# Reading a minibinder interface, one swap at a time

The target is a large polyvalent protein-associated domain-containing protein from Aeromonas, and the sequence shown may be just one domain of it.

Target sequence: MKQPYYRIPVFNAGFYLFTGPSQRVKDFLEPRLLPCSYESVCRDLDECGGYSLAYTVKDGVENLLWVPDMEDSIVLFHEALHCGFNILKRVGVPADGNNQEAIAYLQGEIVRGARKVAAKYRYKGKAPGEEPAAGVAQGSGKVCSSHRISQEATA

The binding site combines helix, strand and loop, and facing it is a helical minibinder of 64 residues.

Starting binder: MTKEERFERNAALLSPEDAEKIRAIYDRLVDAAAAEYGPAGREHIESGFATSTPEEFRRVVLRF

The two are predicted to dock like this:
Amino acid sequence: MKQPYYRIPVFNAGFYLFTGPSQRVKDFLEPRLLPCSYESVCRDLDECGGYSLAYTVKDGVENLLWVPDMEDSIVLFHEALHCGFNILKRVGVPADGNNQEAIAYLQGEIVRGARKVAAKYRYKGKAPGEEPAAGVAQGSGKVCSSHRISQEATA
Amino acid sequence: MTKEERFERNAALLSPEDAEKIRAIYDRLVDAAAAEYGPAGREHIESGFATSTPEEFRRVVLRF
């Protein structure tokens, strides 16, 4: 099944967007990560209220953004910022006080892109039982730190 | 057509002010990437800009 993807051309980068339950993220990543990395990511997904991941594949690095409830702007902006830093690190552009505009651009563009592809994802894949119950975050959910995993994906 | 020629063709479709800004941003990003990752870093950014549209450049200029 094809997963919604948004491209950010000027950085030659992009990200997959996932909404709803983390199981869809786990299913997507299982064939793409080494087993130990997959288990680590699954633990993070179980503990977090959102996630941002960069992982290596044969042809480069792919980025993934998981925002269970797109109406939760705090999670969306938090994970978009992590995704932006992952992209800057991948291309070698410093993410410090001298390049604040680059990360500001990326966060905005990632939020814009996520909202754009989320509309498509919601309509394409909606069925009873495939969407989580209303996206009220649990009281103890954490928004996780950015993660980057260097590994080869298996075919 | 080279990546630089594609970039310049699309940058020339902007206002003169925006074209000057996007060229400055391009040079900075290419130089930063080359400093960190050498020729591969330079090529990565060059390829991204070569496949960008004038509309995308306007968003970059607005936010950079």

Think of the target's site in three parts. A stretch of strand and loop runs from Y6 to N12. A helix carrying K89, R90 and V91 leads into a loop at G92 and V93. Another helical stretch presents E101, A102, Y105, E109 and R112.

All structures and outcomes here are computed rather than measured in an experiment. Every swap is made in the binder, and each variant is compared with the reference, meaning the best design so far. A swap is carried forward only when its variant ranks higher.

## 1. Y37D

What happens when an aromatic residue in the binder's helix 2 becomes aspartate, in Y37D?

Prediction: The variant ranks about the same, and the reference stays. Tyrosine hydrogen-bonds to the backbone of target K89 and rests against R90, V91 and G92, whereas aspartate only grazes R90. A backbone hydrogen bond appears between binder A33 and target V91, which may offset the loss.

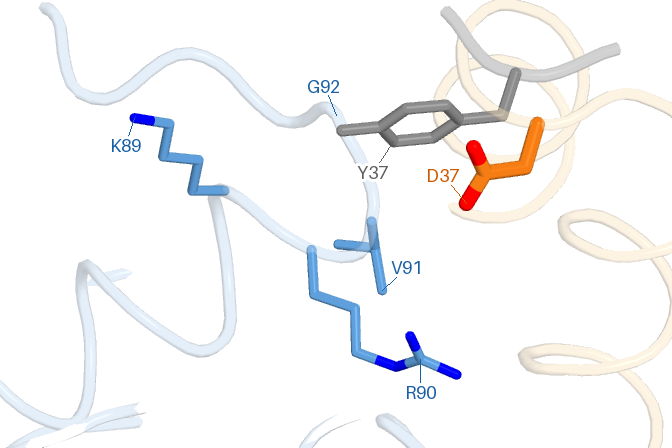
Y37D beside target K89, R90, V91 and G92, with the old side chain in gray, the new one in orange and target residues in blue. In every panel, a dashed line is a polar contact in that particular model; the text follows the consensus of the predictions, so the two can differ.

## 2. R63A

How does the binder fare when R63A trims an arginine in helix 4 to alanine?

Prediction: The modelled interface improves, and this variant becomes the reference. Arginine lies against target Y105 and forms a salt bridge with E109; alanine keeps only the Y105 contact. Perhaps the salt bridge does not repay the cost of immobilizing a long side chain and stripping water from its charge.

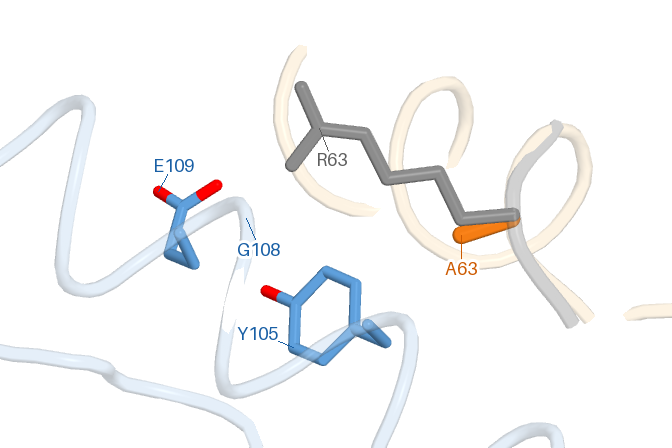
R63A with target Y105, G108 and E109.

## 3. R59E

What follows if R59E reverses a charge one turn earlier in helix 4?

Prediction: The variant ranks far lower. Arginine pairs with target E109 while leaning on R112, despite their shared positive charge. The glutamate variant cannot be placed reliably on the target, so repulsion from E109 is a plausible cause that we can only infer.

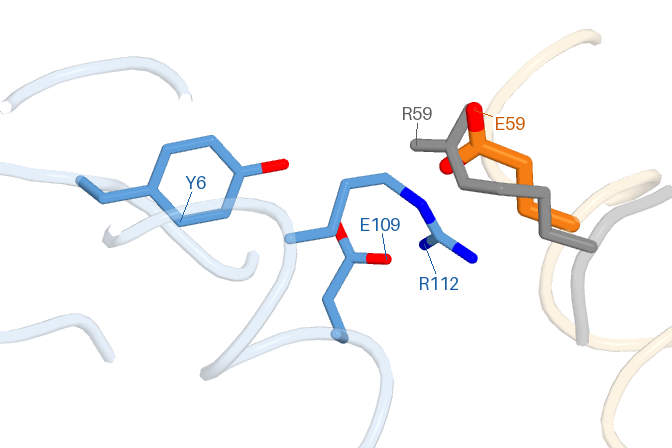
R59E with target Y6, E109 and R112.

## 4. S47Y

Suppose S47Y puts a large ring on helix 3: which way does the ranking go?

Prediction: This design is predicted to bind worse. Serine scarcely reaches target N12, while tyrosine settles against it. That added contact does not explain the decline, but it reminds us that touching more of the target need not help.

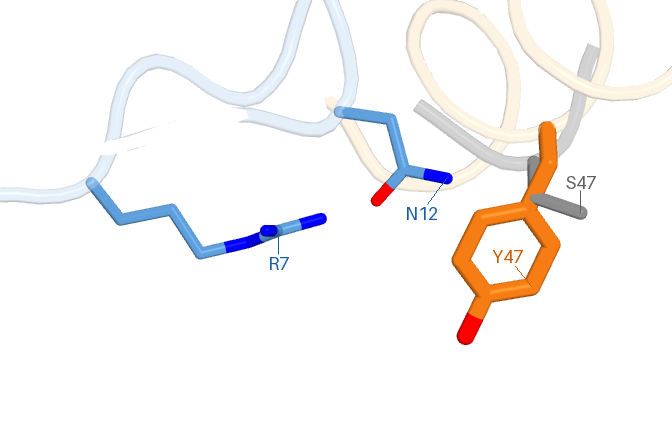
S47Y near target R7 and N12.

## 5. A63I

Back in helix 4, what does the larger hydrophobic side chain of A63I do?

Prediction: The modelled interaction gets much weaker, so A63 stays. Alanine sits against target Y105, but with isoleucine no dependable bound arrangement emerges. Since the longer arginine can be accommodated here, the trouble may be shape: isoleucine branches right beside the backbone and cannot bend away as easily.

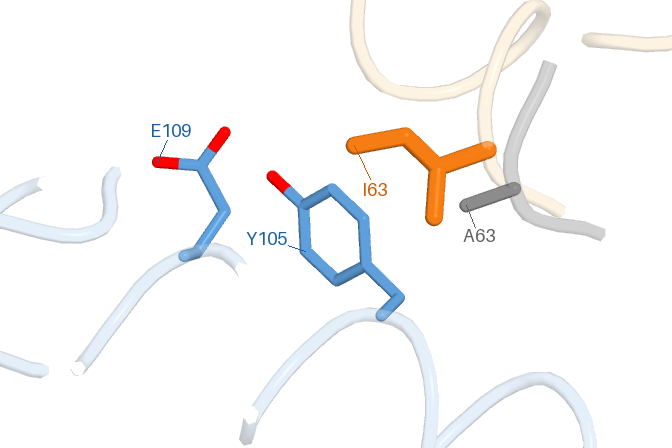
A63I beside target Y105 and E109.

## 6. E36S

What do you expect when E36S replaces a glutamate in helix 2 with a short, neutral side chain?

Prediction: Predicted binding is stronger, and E36S joins R63A in the reference. Both side chains contact target G92, but serine also hydrogen-bonds to its backbone. Glycine leaves its backbone accessible, and a short hydroxyl-bearing residue seems well suited to meeting it.

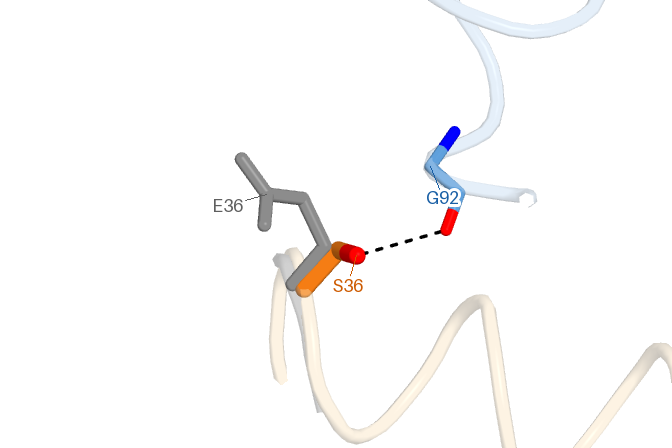
E36S next to target G92.

## 7. F49I

Does it matter which hydrophobic residue helix 3 presents, phenylalanine or the isoleucine of F49I?

Prediction: The modelled interface deteriorates. Phenylalanine rests on target V10, whereas isoleucine merely brushes P9. Binder H44 also loses its hydrogen bond to the backbone of target F11, although binder R59 gains packing against target E109. The ring probably supplies a reach that isoleucine lacks.

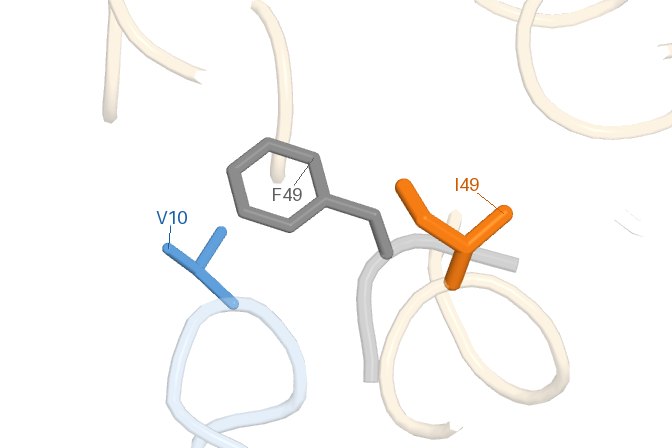
F49I with target V10.

## 8. S47N

How does an amide compare with a hydroxyl when helix 3 receives S47N?

Prediction: The ranking is essentially unchanged, so serine remains. Either residue makes only glancing contact with target N12. A hydrogen bond appears between binder R28 and the backbone of target N98, without any evident benefit.

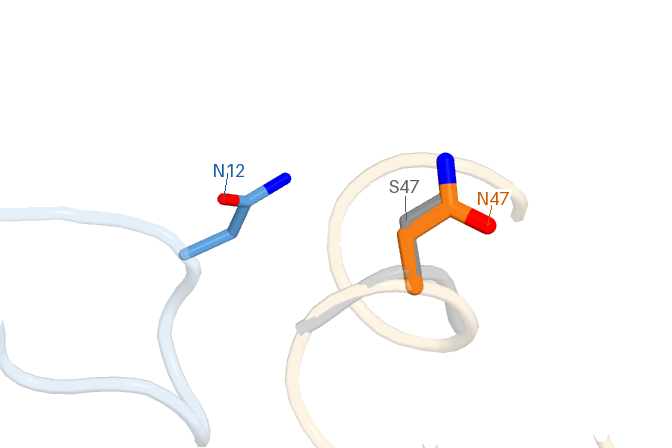
S47N beside target N12.

## 9. V60L

What difference does the extra carbon of V60L make in helix 4?

Prediction: Predicted binding holds about level, and the reference keeps valine. Both residues nestle against target V10 and Y105. Elsewhere, binder R28 gains a salt bridge with target E101, and binder S52 and F57 engage target V10, but binder F64 loses touch with target Y105. These shifts may roughly cancel.

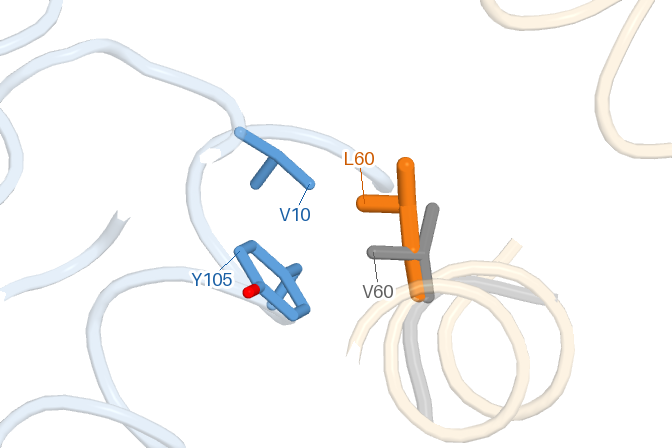
V60L with target V10 and Y105.

## 10. R59D

What if helix 4 takes the shorter acidic residue, through R59D?

Prediction: The variant ranks lower than the reference. Aspartate forms a salt bridge with target R112 but sits near the negative E109, the reverse of arginine's situation. Taken with R59E, this suggests that complementing target E109 matters more, though losing arginine's packing against R112 may contribute.

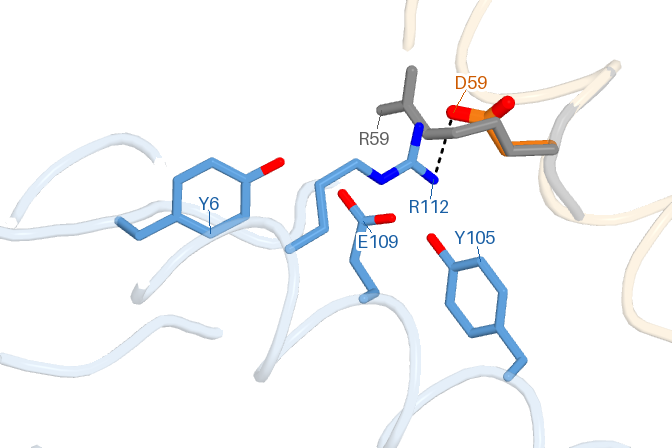
R59D among target Y6, Y105, E109 and R112.

## 11. A33M

How does the interface respond when A33M extends a long, flexible side chain from helix 2?

Prediction: The design is predicted to bind far worse. Alanine lightly touches target V91 and G92, and the methionine variant has no trustworthy placement. A light contact need not mean spare room; the helix may pass too close to the target for anything larger.

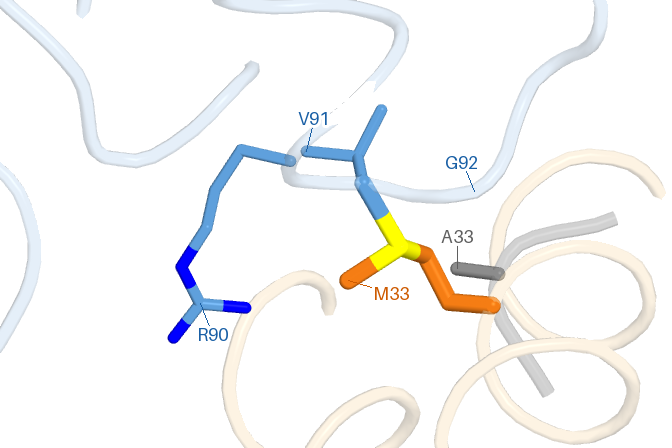
A33M near target R90, V91 and G92.

## 12. I45L

What comes of I45L, which just moves a side-chain branch in helix 3?

Prediction: The modelled interaction gets stronger, and the reference now carries E36S/I45L/R63A. Isoleucine contacts target F11 and V91, while leucine keeps only F11. Next door, binder H44 trades hydrogen bonds to the backbone of target F11 and N12 for bonding to the N12 side chain, and also meets target R90. Binder S52 gains a hydrogen bond to the backbone of target V10. The benefit may come from this resettling, helped by leucine's greater preference for helices.

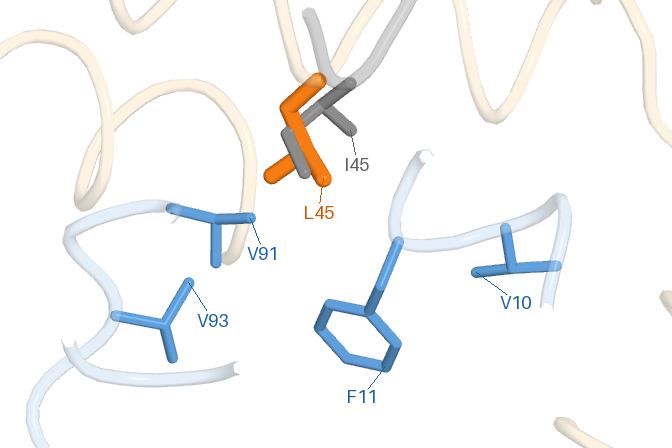
I45L with target V10, F11, V91 and V93.

## 13. A32G

What is the effect of removing a single methyl group from helix 2 with A32G?

Prediction: Predicted binding is much weaker. Alanine presses against target V93, whereas glycine makes no lasting contact. Binder H44 returns to its earlier hydrogen bonds, and binder L45 picks up target V91. The methyl probably counts twice, covering a hydrophobic neighbor and steadying a helix that glycine would loosen.

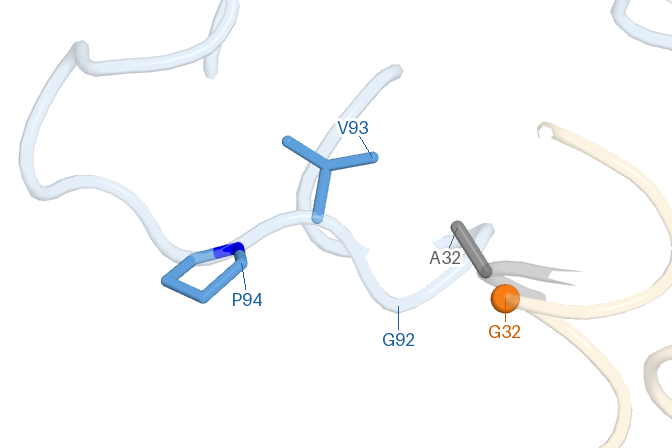
A32G beside target G92, V93 and P94.

## 14. Y37P

Where does the design land when Y37P brings proline into helix 2?

Prediction: It ranks lower. Tyrosine's hydrogen bond to the backbone of target K89 and its contacts with V91 and G92 disappear, and proline finds no consistent partner. Binder H44 also loses part of its hold on target N12. Proline lacks a backbone amide hydrogen, so it may disturb the helix as well.

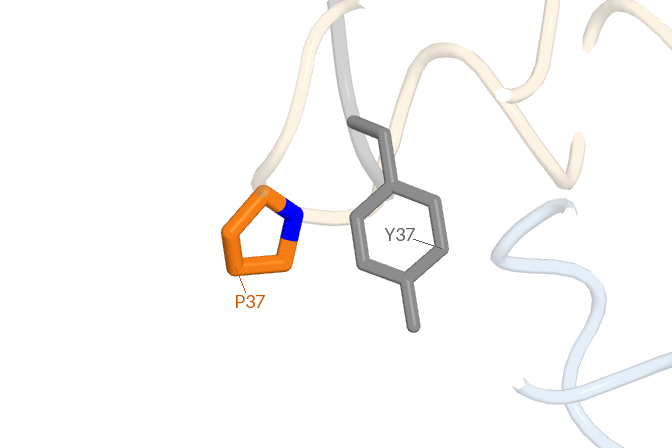
Y37P with the old binder laid onto the new pose, where no target residue is near enough to be drawn.

## 15. Y37A

And what about alanine at the same position, in Y37A?

Prediction: The modelled interaction gets weaker. Alanine only skims target V91 and G92 and cannot reproduce tyrosine's bond to K89. Binder A32 loses target V93, and the hydrogen bonds of binder H44 rearrange. Because alanine suits helices, lost contacts are the likelier cause. Y37D may escape this cost through its added backbone bond, though it is compared with an earlier reference.

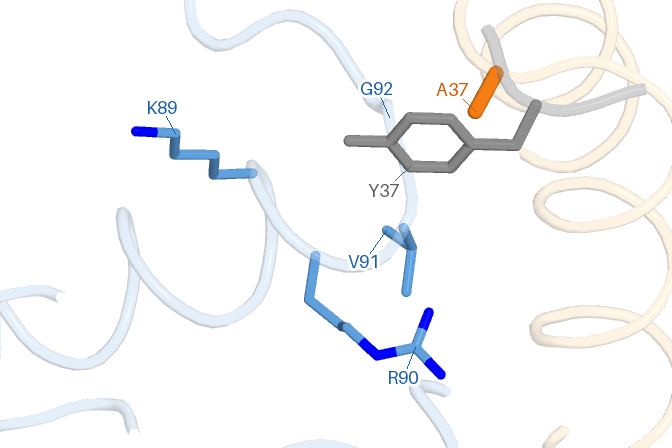
Y37A with target K89, R90, V91 and G92.

## 16. G48F

What happens when G48F gives a glycine in helix 3 an aromatic side chain?

Prediction: The modelled interface deteriorates sharply. Glycine lies just within reach of target P9, V10 and N12, and with phenylalanine the binder's position becomes uncertain. The ring most likely has nowhere to go where the two chains approach so closely.

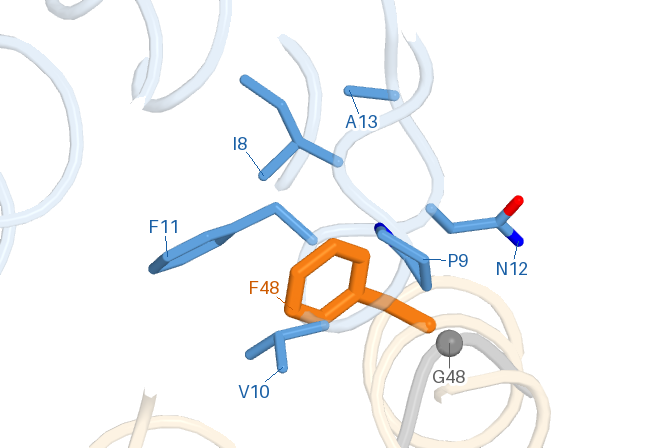
The G48F variant laid onto the earlier design's pose, with target I8 through A13.

## 17. A33L

How does leucine, a good helix former, perform in helix 2 as A33L?

Prediction: This variant ranks much lower. Alanine's faint contacts with target V91 and G92 give way to a complex too uncertain to interpret. With methionine and leucine faring alike, crowding is the simplest inference.

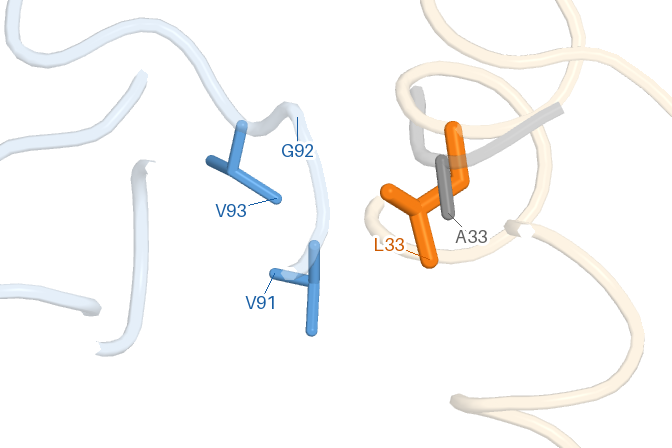
A33L near target V91, G92 and V93.

## 18. F64R

What does a positive side chain do at the binder's C-terminal residue, in F64R?

Prediction: The design is predicted to bind far worse. Phenylalanine spreads across target E101, A102 and Y105, while arginine touches only E101 and forms no salt bridge with it. Binder H44 also loses contact with target R90. This patch appears to prefer a flat, nonpolar ring despite its acidic residue.

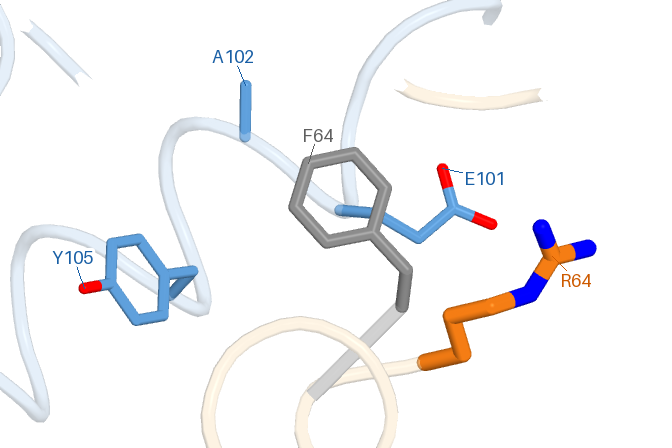
F64R with target E101, A102 and Y105.

## What the target wants

The best design overall is E36S/I45L/R63A, which ranks far higher than the start and has a confidently modelled interface.

Final binder: MTKEERFERNAALLSPEDAEKIRAIYDRLVDAAAASYGPAGREHLESGFATSTPEEFRRVVLAF

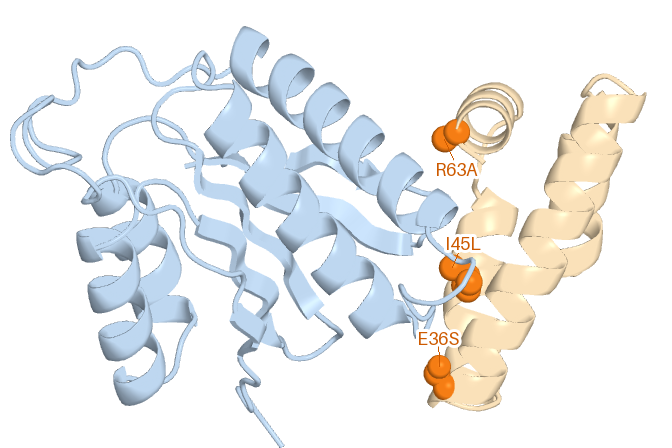
The whole final complex, with the target in pale blue, the binder in pale orange and the side chains of E36S/I45L/R63A as orange spheres.

Along the target's K89 to V93 stretch, the predictions favor close packing combined with hydrogen bonds to the backbone. Binder L29 and A32 cover target V93, a short serine at binder position 36 bonds to target G92, and binder Y37 reaches target K89. Alanine and proline rank below that tyrosine, although aspartate matches it in the starting design.

Around target P9 to N12, the predictions favor leucine at binder position 45 and phenylalanine at 49, each over isoleucine, with binder H44 and S52 supplying hydrogen bonds. Against the target helix bearing Y105 and E109, they favor a binder with arginine at 59, valine or leucine at 60, alanine at 63 and an aromatic ring at 64.

In the binder, the predictions argue against bulk at 33 and 48, tyrosine at 47, isoleucine at 63, glycine at 32, an acid at 59 and arginine at 64. Across this site, they tend to reward a close fit more than added size, and whether a salt bridge is worth keeping depends on where it sits.